The target is adenosylcobinamide kinase from Eubacteriales.

Target sequence: MILIIGGNSQGKLQFAQEMLQIENEMISDGGTCQLEEAFEKPLLNNLHLLISRLKQQGLDPYSFIEQGIENKPEITIICDELGLGVVPIDREERELQELTGRLLCDLARRAAQVYRVHCSIPVKIKG

Starting antibody Fv, with its heavy chain (HC) and light chain (LC) each numbered sequentially: VH: QVQLVQSGAEVKKPGASVKVSCKAFGYTFTDYTIHWVRQAPGQGLEWVGWILPHNGFTNYAQKFQGRVTMTRDTSISTAYMELSRLRSDDTAVYYCARSHISLHIFNIWGQGTMVTVSS VL: DIQMTQSPSSVSASVGDRVTIACRASESVRKFLNWYQQRPGKAPQLLIYIASRLQSGVPSRFSGSGSGTDFTLTINSLQPEDFATYYCQQWWRTPLTFGGGTKLEIK

The two are predicted to dock like this:
Amino acid sequence: MILIIGGNSQGKLQFAQEMLQIENEMISDGGTCQLEEAFEKPLLNNLHLLISRLKQQGLDPYSFIEQGIENKPEITIICDELGLGVVPIDREERELQELTGRLLCDLARRAAQVYRVHCSIPVKIKG
Amino acid sequence: QVQLVQSGAEVKKPGASVKVSCKAFGYTFTDYTIHWVRQAPGQGLEWVGWILPHNGFTNYAQKFQGRVTMTRDTSISTAYMELSRLRSDDTAVYYCARSHISLHIFNIWGQGTMVTVSS
Amino acid sequence: DIQMTQSPSSVSASVGDRVTIACRASESVRKFLNWYQQRPGKAPQLLIYIASRLQSGVPSRFSGSGSGTDFTLTINSLQPEDFATYYCQQWWRTPLTFGGGTKLEIK
Repeated sequence: MILIIGGNSQGKLQFAQEMLQIENEMISDGGTCQLEEAFEKPLLNNLHLLISRLKQQGLDPYSFIEQGIENKPEITIICDELGLGVVPIDREERELQELTGRLLCDLARRAAQVYRVHCSIPVKIKG
Repeated sequence: QVQLVQSGAEVKKPGASVKVSCKAFGYTFTDYTIHWVRQAPGQGLEWVGWILPHNGFTNYAQKFQGRVTMTRDTSISTAYMELSRLRSDDTAVYYCARSHISLHIFNIWGQGTMVTVSS
Repeated sequence: DIQMTQSPSSVSASVGDRVTIACRASESVRKFLNWYQQRPGKAPQLLIYIASRLQSGVPSRFSGSGSGTDFTLTINSLQPEDFATYYCQQWWRTPLTFGGGTKLEIK
């Protein structure tokens, strides 16, 4: 697994597409894809939105993502680093931020490579 | 330069096992996937499976499930494929090939290892 | 399993000819298709990846096209070194599968 993280709109997807040399049809969008198809393509974008959707449907994001990665351990995953700004007032938003942060730590420990993208500048922080 | 170097040819009897090695040079071994592909004499290419060297996770073609074991030793940048309970139709050249972790595109191939299974 | 069917199984052509090799998948593989060249006694070599992208160092006389289930490899102005067997390979789903091969013989 390869993990790409960074703040919202920092150029993570563009970096991933250039690194993998793939087109949009090879990308799953965590915000809009069918849940059962999330881990079927080489690149899963917007993991943080997938986590939000899983919570809203009463599914365990840890178990879902773990099963997805076990089924496709070669996948590249893009996720926003939530909480790089203002602390949310809404309790659900804070809980989502904390859950996403814990999941990202877990994924970073498992990944062969980790990239952090800031202002379109990627830095390889693992691997 | 980037290359994969395989162990030498082997002759085995039916029922035996064979273990083929594939040593990586010129790149970070744990950053890529290693596939195993075989070719029977005069025949086409057949995918056997792959291994992720960074954690040892494997994916085998169902035809080989239960007979194939893929392993690696990251300290010497070497992948292994062991095939057990050999039969004559396992006679083939066995290739290792490298791909990106997320893209199953075999851009570097080993030279091949001939495995002959005969009575 | 996704079956890959190549046609023709063999073709004989002259230097300078244009040759087209077809590959058909039993279900859509999108653009997740590669082409390999294998010279006699040698390991396969990557020619084309993602249906149409030319691998570094491959002559421009090679080109690939298609998506979904139907793909072609085209060799323009055939050269003597192009005598080889050509394989398509899908990587949309495991198990990864190859076409049966097309043997190109030069007259």

Every structure and every change in binding described here comes from a computational model that scores predicted interfaces, and none is measured.

The first design makes the mutation HC H100Y in CDR-H3, and it scores below the starting antibody, which serves as the parent sequence until a design outscores it. The original histidine rests against target L20. Tyrosine is also aromatic, but it is longer and may not fit the same space. That is only an inference, because the mutant cannot be placed on the target with confidence.

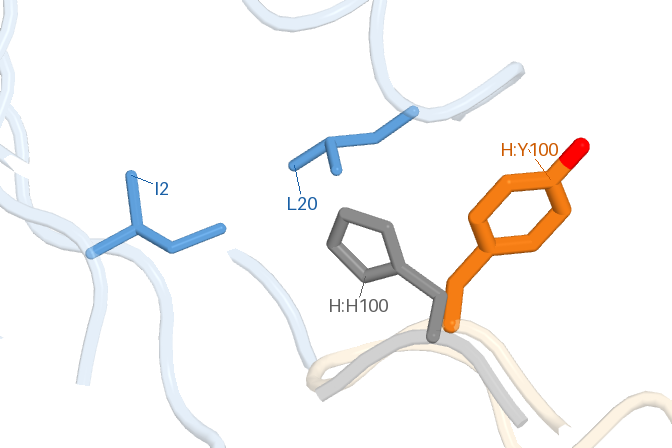
HC H100Y beside target I2 and L20, with the old side chain in gray, the new one in orange and the target's residues in blue. Only one of the repeated predictions is pictured each time, with dashes for its possible hydrogen bonds; only those that persist from model to model count as bonds in the text.

LC F32Y, in CDR-L1, is predicted to destabilize the complex. The phenylalanine lies against target M26 and P42, both nonpolar. Tyrosine adds just a hydroxyl, but burying that group without a hydrogen-bond partner is costly. This could be the problem here, though the mutant's modelled position is too uncertain to tell.

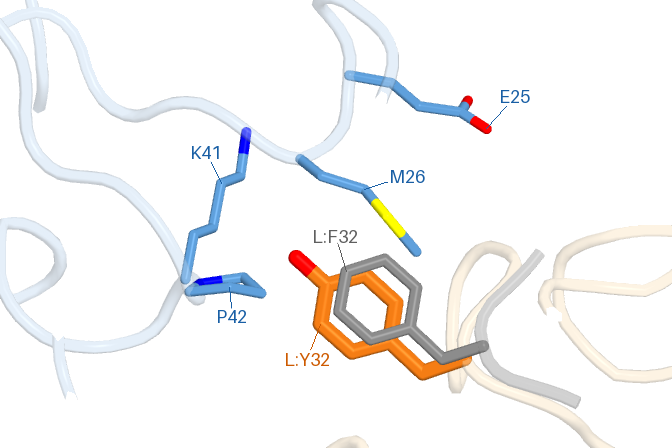
LC F32Y with target E25, M26, K41 and P42.

In CDR-L3, LC R93W scores below the parent sequence. The arginine forms a salt bridge with target E40, which a neutral tryptophan cannot do. There is no dependable picture of where the new ring goes, but the missing positive charge is a likely contributor.

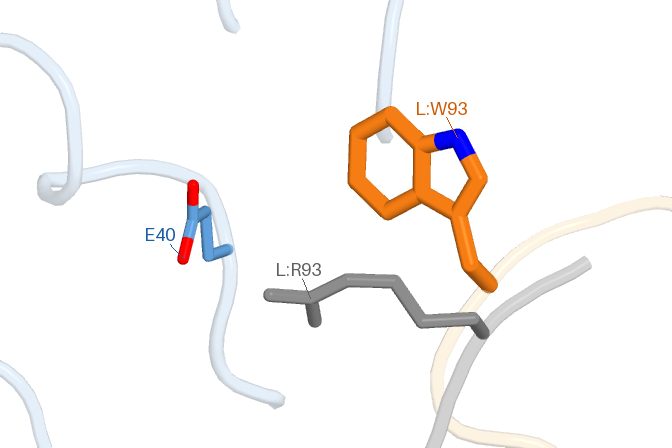
LC R93W next to target E40.

Combining HC L52V in CDR-H2, LC I50L in CDR-L2 and LC R93Y in CDR-L3 gives a design that is predicted to destabilize the complex. In the parent sequence, HC L52 touches target P73, LC I50 sits on target M26, and LC R93 pairs with target E40. The first two mutations reshape hydrophobic side chains, and the third again removes the charge facing E40. The new contacts are unresolved, and any of the three could be responsible.

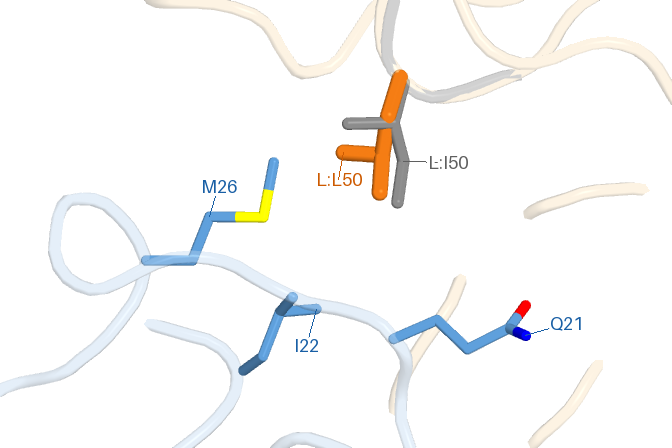
LC I50L near target Q21, I22 and M26, with the variant laid onto the parent's pose.

A design carrying HC F57N in CDR-H2, HC S102A in CDR-H3 and LC R53K in CDR-L2 scores below the parent sequence. HC F57 normally leans on target P73, while HC S102 hydrogen-bonds to the backbone of target E74 and T76 and to the T76 side chain. LC R53 lies along target Q21, bonds to its backbone and forms a salt bridge with target E23. Asparagine gives up the aromatic ring, alanine lacks the serine's hydroxyl, and lysine keeps the charge with fewer ways to donate hydrogen bonds. These effects cannot be separated, and the design yields no reliable structure.

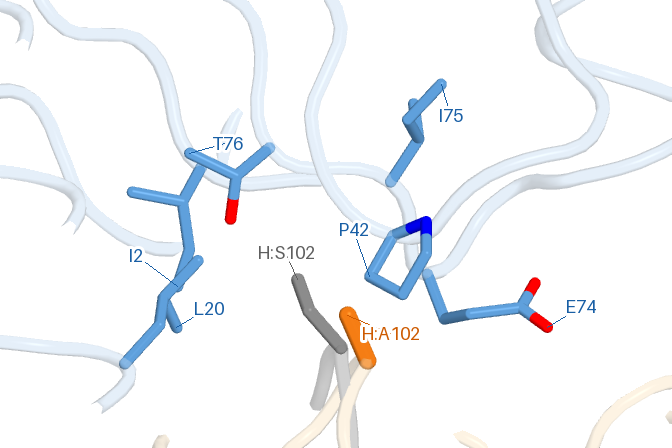
HC S102A overlaid on the parent's pose, among target residues including L20, E74, I75 and T76.

The CDR-H1 mutation HC D31M is predicted to destabilize the complex. The aspartate makes a salt bridge with target K124, and methionine offers that lysine no opposite charge. Losing the pair is the simplest explanation, although where the methionine ends up is unclear.

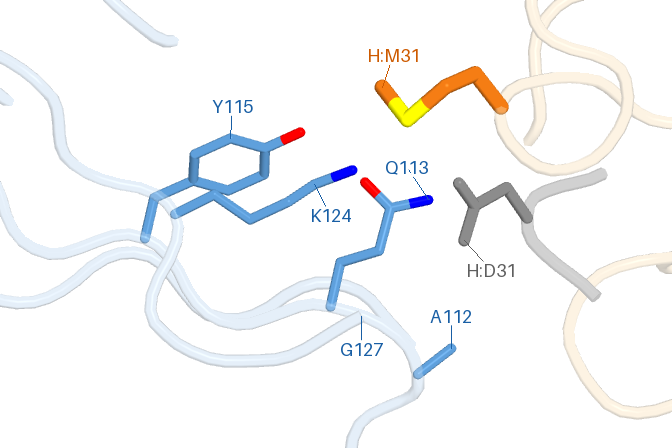
HC D31M with target A112, Q113, Y115, K124 and G127.

One position earlier in the same loop, HC T30Y scores about level with the parent sequence. The threonine only grazes target A112, whereas the tyrosine reaches target G127, the last residue of the chain. A new contact need not bring a predicted gain, perhaps because a chain end offers little to pack against. The mutation is not kept.

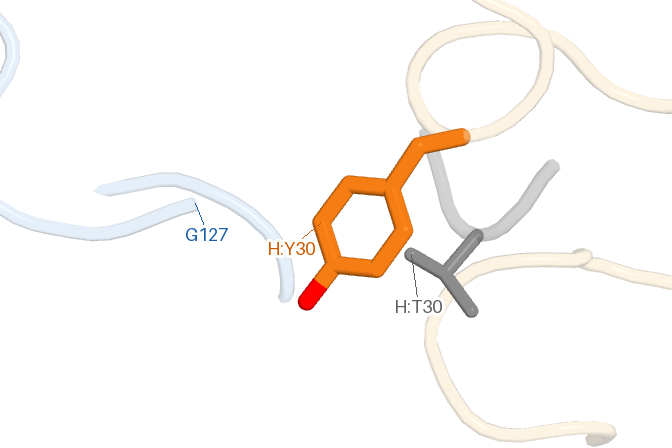
HC T30Y and target G127.

HC L103V, in CDR-H3, scores far above the parent sequence. The leucine presses against target L20 and P42, while the shorter valine only brushes target L20, I22 and P42. Its neighbors, however, gain packing: HC S102 against target L20, LC I50 against target I22, and LC R53 against target E23.

A plausible reading is that leucine is a little too large for this hydrophobic spot, and trimming it lets the surrounding loops settle onto the target. Less contact at one residue can mean a better fit overall. This design becomes the parent sequence.

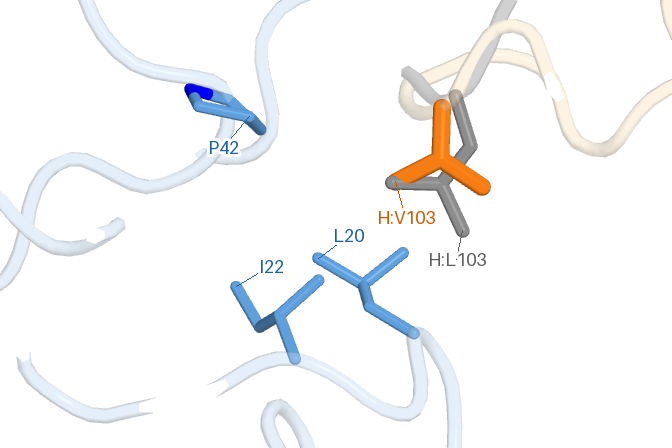
HC L103V with target L20, I22 and P42.

LC Y49R, at a framework position just before CDR-L2, is predicted to stabilize the complex. In the current parent, the tyrosine makes only glancing contact with target Q21. Arginine packs along that glutamine and hydrogen-bonds to both its backbone and its side chain. Nearby, LC I50 trades contact with target I22 for target E23. A long, flexible hydrogen-bond donor seems to suit this polar loop better than a rigid ring does. The mutation joins HC L103V in the parent sequence.

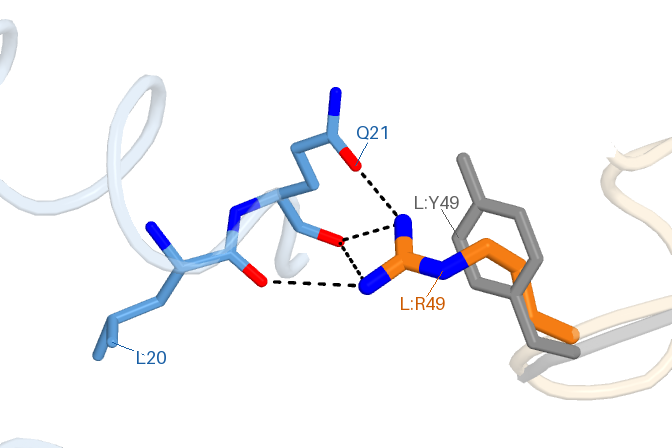
LC Y49R beside target L20 and Q21.

Together, HC L52I and HC F57W in CDR-H2 and HC S102H in CDR-H3 score far below the parent sequence. HC L52 and HC F57 both touch target P73 in the parent, and HC S102 sits against target L20 while bonding to target E74 and T76. The variant has no trustworthy placement. A histidine ring would be hard to accommodate where a serine tucks against the target's backbone, so that mutation is a reasonable suspect, but the changes around P73 may matter too.

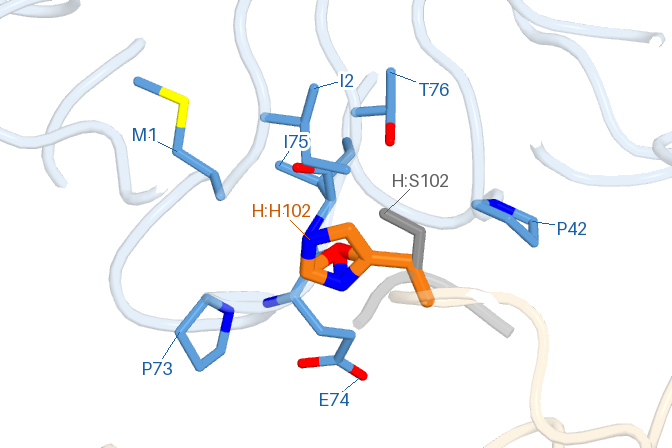
HC S102H among target residues including I2, P73, E74 and T76.

The combination of HC T33L in CDR-H1 with HC H54I and HC N55D in CDR-H2 is predicted to stabilize the complex. HC H54 touches target A112, and the isoleucine replacing it meets target G127 instead. HC positions 33 and 55 have no consistent contact with the target before or after.

Other contacts shift as well. HC W50 gains packing against target E74, and HC I101 against target I2, while HC L52 leaves target P73. HC D31 exchanges its packing and backbone hydrogen bond with target Q113 for a side-chain hydrogen bond. The benefit may come from a small repositioning of the heavy-chain loops, but no single mutation can take the credit. All three enter the parent sequence.

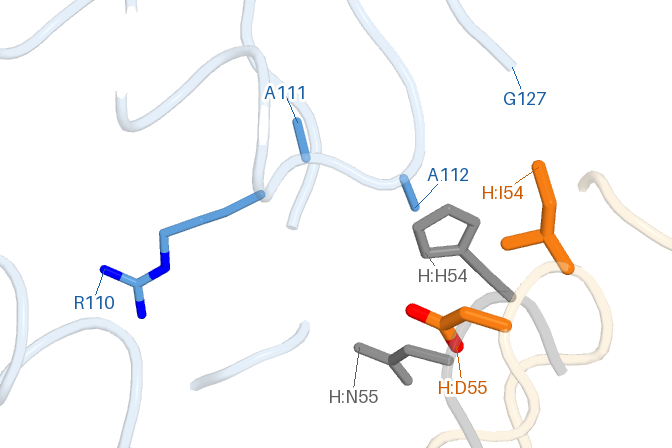
HC H54I and HC N55D with target R110, A111, A112 and G127.

Back in CDR-L1, LC F32L scores below the parent sequence. Leucine still touches target M26 and P42, and the losses appear on the other chain. HC W50 comes away from target E74, HC S102 loses its bond to the target T76 backbone, and HC H104 loses its hydrogen bond to E74. Since tyrosine also scores lower here, the flat, wholly nonpolar phenyl ring may help set how the whole antibody sits.

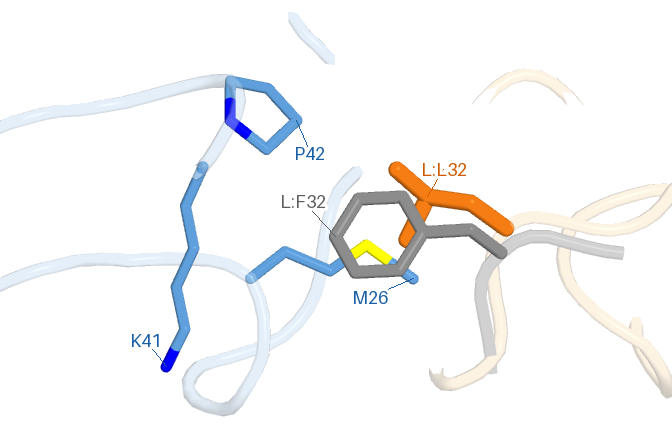
LC F32L with target M26, K41 and P42.

A design with HC S102L and HC V103F in CDR-H3, plus LC W91I in CDR-L3, is predicted to destabilize the complex severely. In the parent, both heavy-chain residues touch target L20, the serine bonds to target E74 and T76, and LC W91 covers target M26 and P42. The mutations remove the hydroxyl, enlarge two small residues and take away a broad ring. Crowding at HC position 103 would fit with valine outscoring leucine, but the mutations come together and their contacts cannot be modelled reliably.

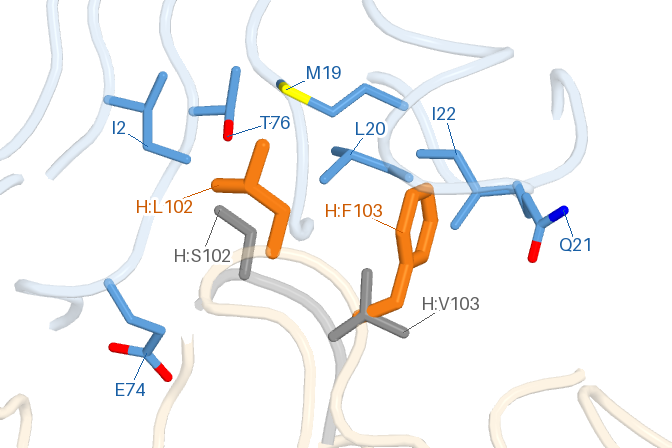
HC S102L and HC V103F superimposed on the parent's pose, near target residues including I2, L20, I22, E74 and T76.

HC F57V, in CDR-H2, leaves the predicted stability about unchanged. The phenylalanine rests on target P73, and valine makes no lasting contact with the target. The ring therefore appears to contribute little in this background, which hints that other mutations drive the losses in the combined designs containing HC F57N or HC F57W. The parent sequence keeps its phenylalanine.

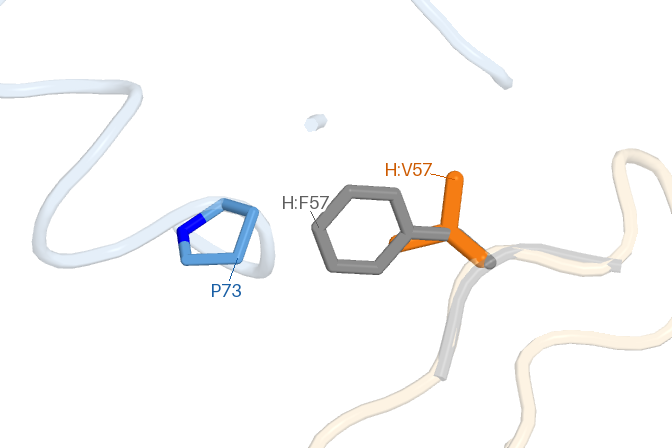
HC F57V next to target P73.

With LC R53N in CDR-L2, the design scores about the same as the parent sequence. The arginine packs against target E23 and forms a salt bridge with it. Asparagine hydrogen-bonds to the same glutamate, and LC R49 picks up a hydrogen bond to target Q21. These polar contacts may make up for the lost charge pair. The arginine stays.

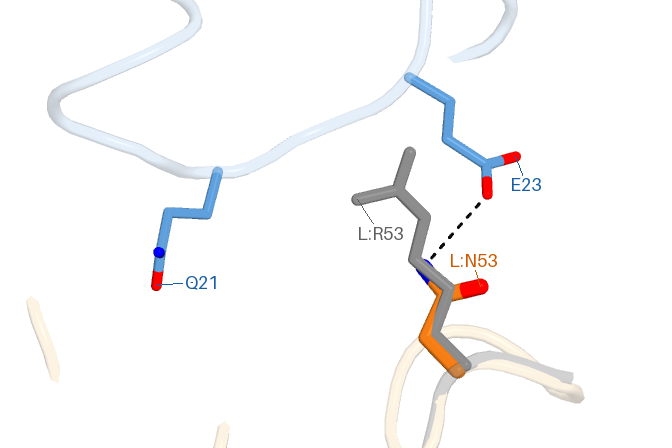
LC R53N with target Q21 and E23.

LC W91F, in CDR-L3, scores below the parent sequence. Tryptophan spans target M26 and P42, whereas the smaller phenylalanine reaches only M26. HC V103 gains contact with target I22, but LC K31 loses its salt bridge with target E23. The larger ring system seems to be needed to cover this patch, and it is retained.

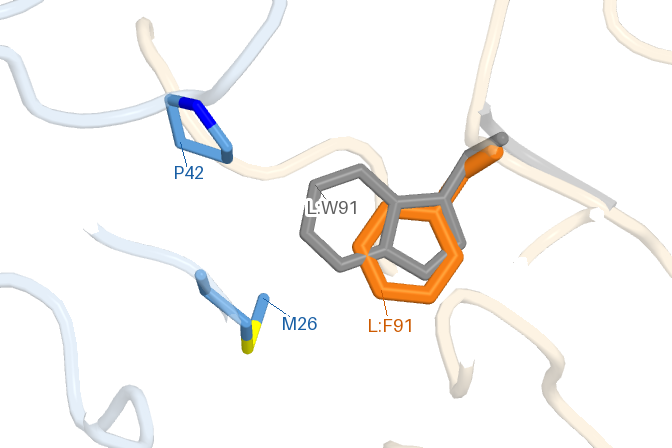
LC W91F beside target M26 and P42.

The best design overall carries HC T33L, HC H54I, HC N55D, HC L103V and LC Y49R. It scores far above the starting antibody, and its interface is predicted with confidence.

Final sequence: VH: QVQLVQSGAEVKKPGASVKVSCKAFGYTFTDYLIHWVRQAPGQGLEWVGWILPIDGFTNYAQKFQGRVTMTRDTSISTAYMELSRLRSDDTAVYYCARSHISVHIFNIWGQGTMVTVSS VL: DIQMTQSPSSVSASVGDRVTIACRASESVRKFLNWYQQRPGKAPQLLIRIASRLQSGVPSRFSGSGSGTDFTLTINSLQPEDFATYYCQQWWRTPLTFGGGTKLEIK

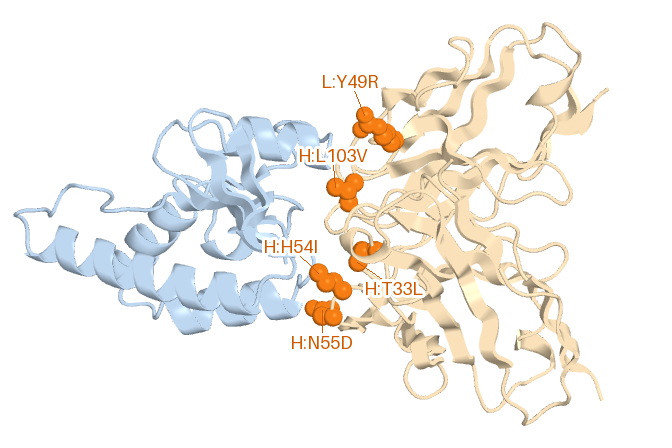
The whole final complex, with the target in pale blue, the antibody in pale orange and the side chains that differ from the start as orange spheres.

Against this target, the predictions favor compact side chains in the middle of CDR-H3. Valine at HC 103, next to target L20, gives the largest predicted gain, and serine at HC 102 supplies hydrogen bonds to target E74 and T76. On either side, HC I101 and HC H104 also engage E74. Designs that put larger residues at HC 100, 102 or 103 score lower, although HC 102 is only ever changed alongside other positions.

On the light chain, the predictions favor phenylalanine at LC 32 and tryptophan at LC 91 over target M26 and P42, where even the conservative replacements tried score lower. Around that nonpolar patch they favor complementary polar groups: aspartate at HC 31 for target K124, arginine at LC 93 for target E40, and arginine at LC 49 to hydrogen-bond with target Q21. HC L33, I54 and D55 are favored as a set. There is more freedom at HC 30 and HC 57, and at LC 53, where either arginine or asparagine can serve target E23. The changes to avoid, by these predictions, are crowding CDR-H3, shrinking or adding polarity to the rings over M26 and P42, and trading the salt bridges to E40 and K124 for hydrophobic bulk.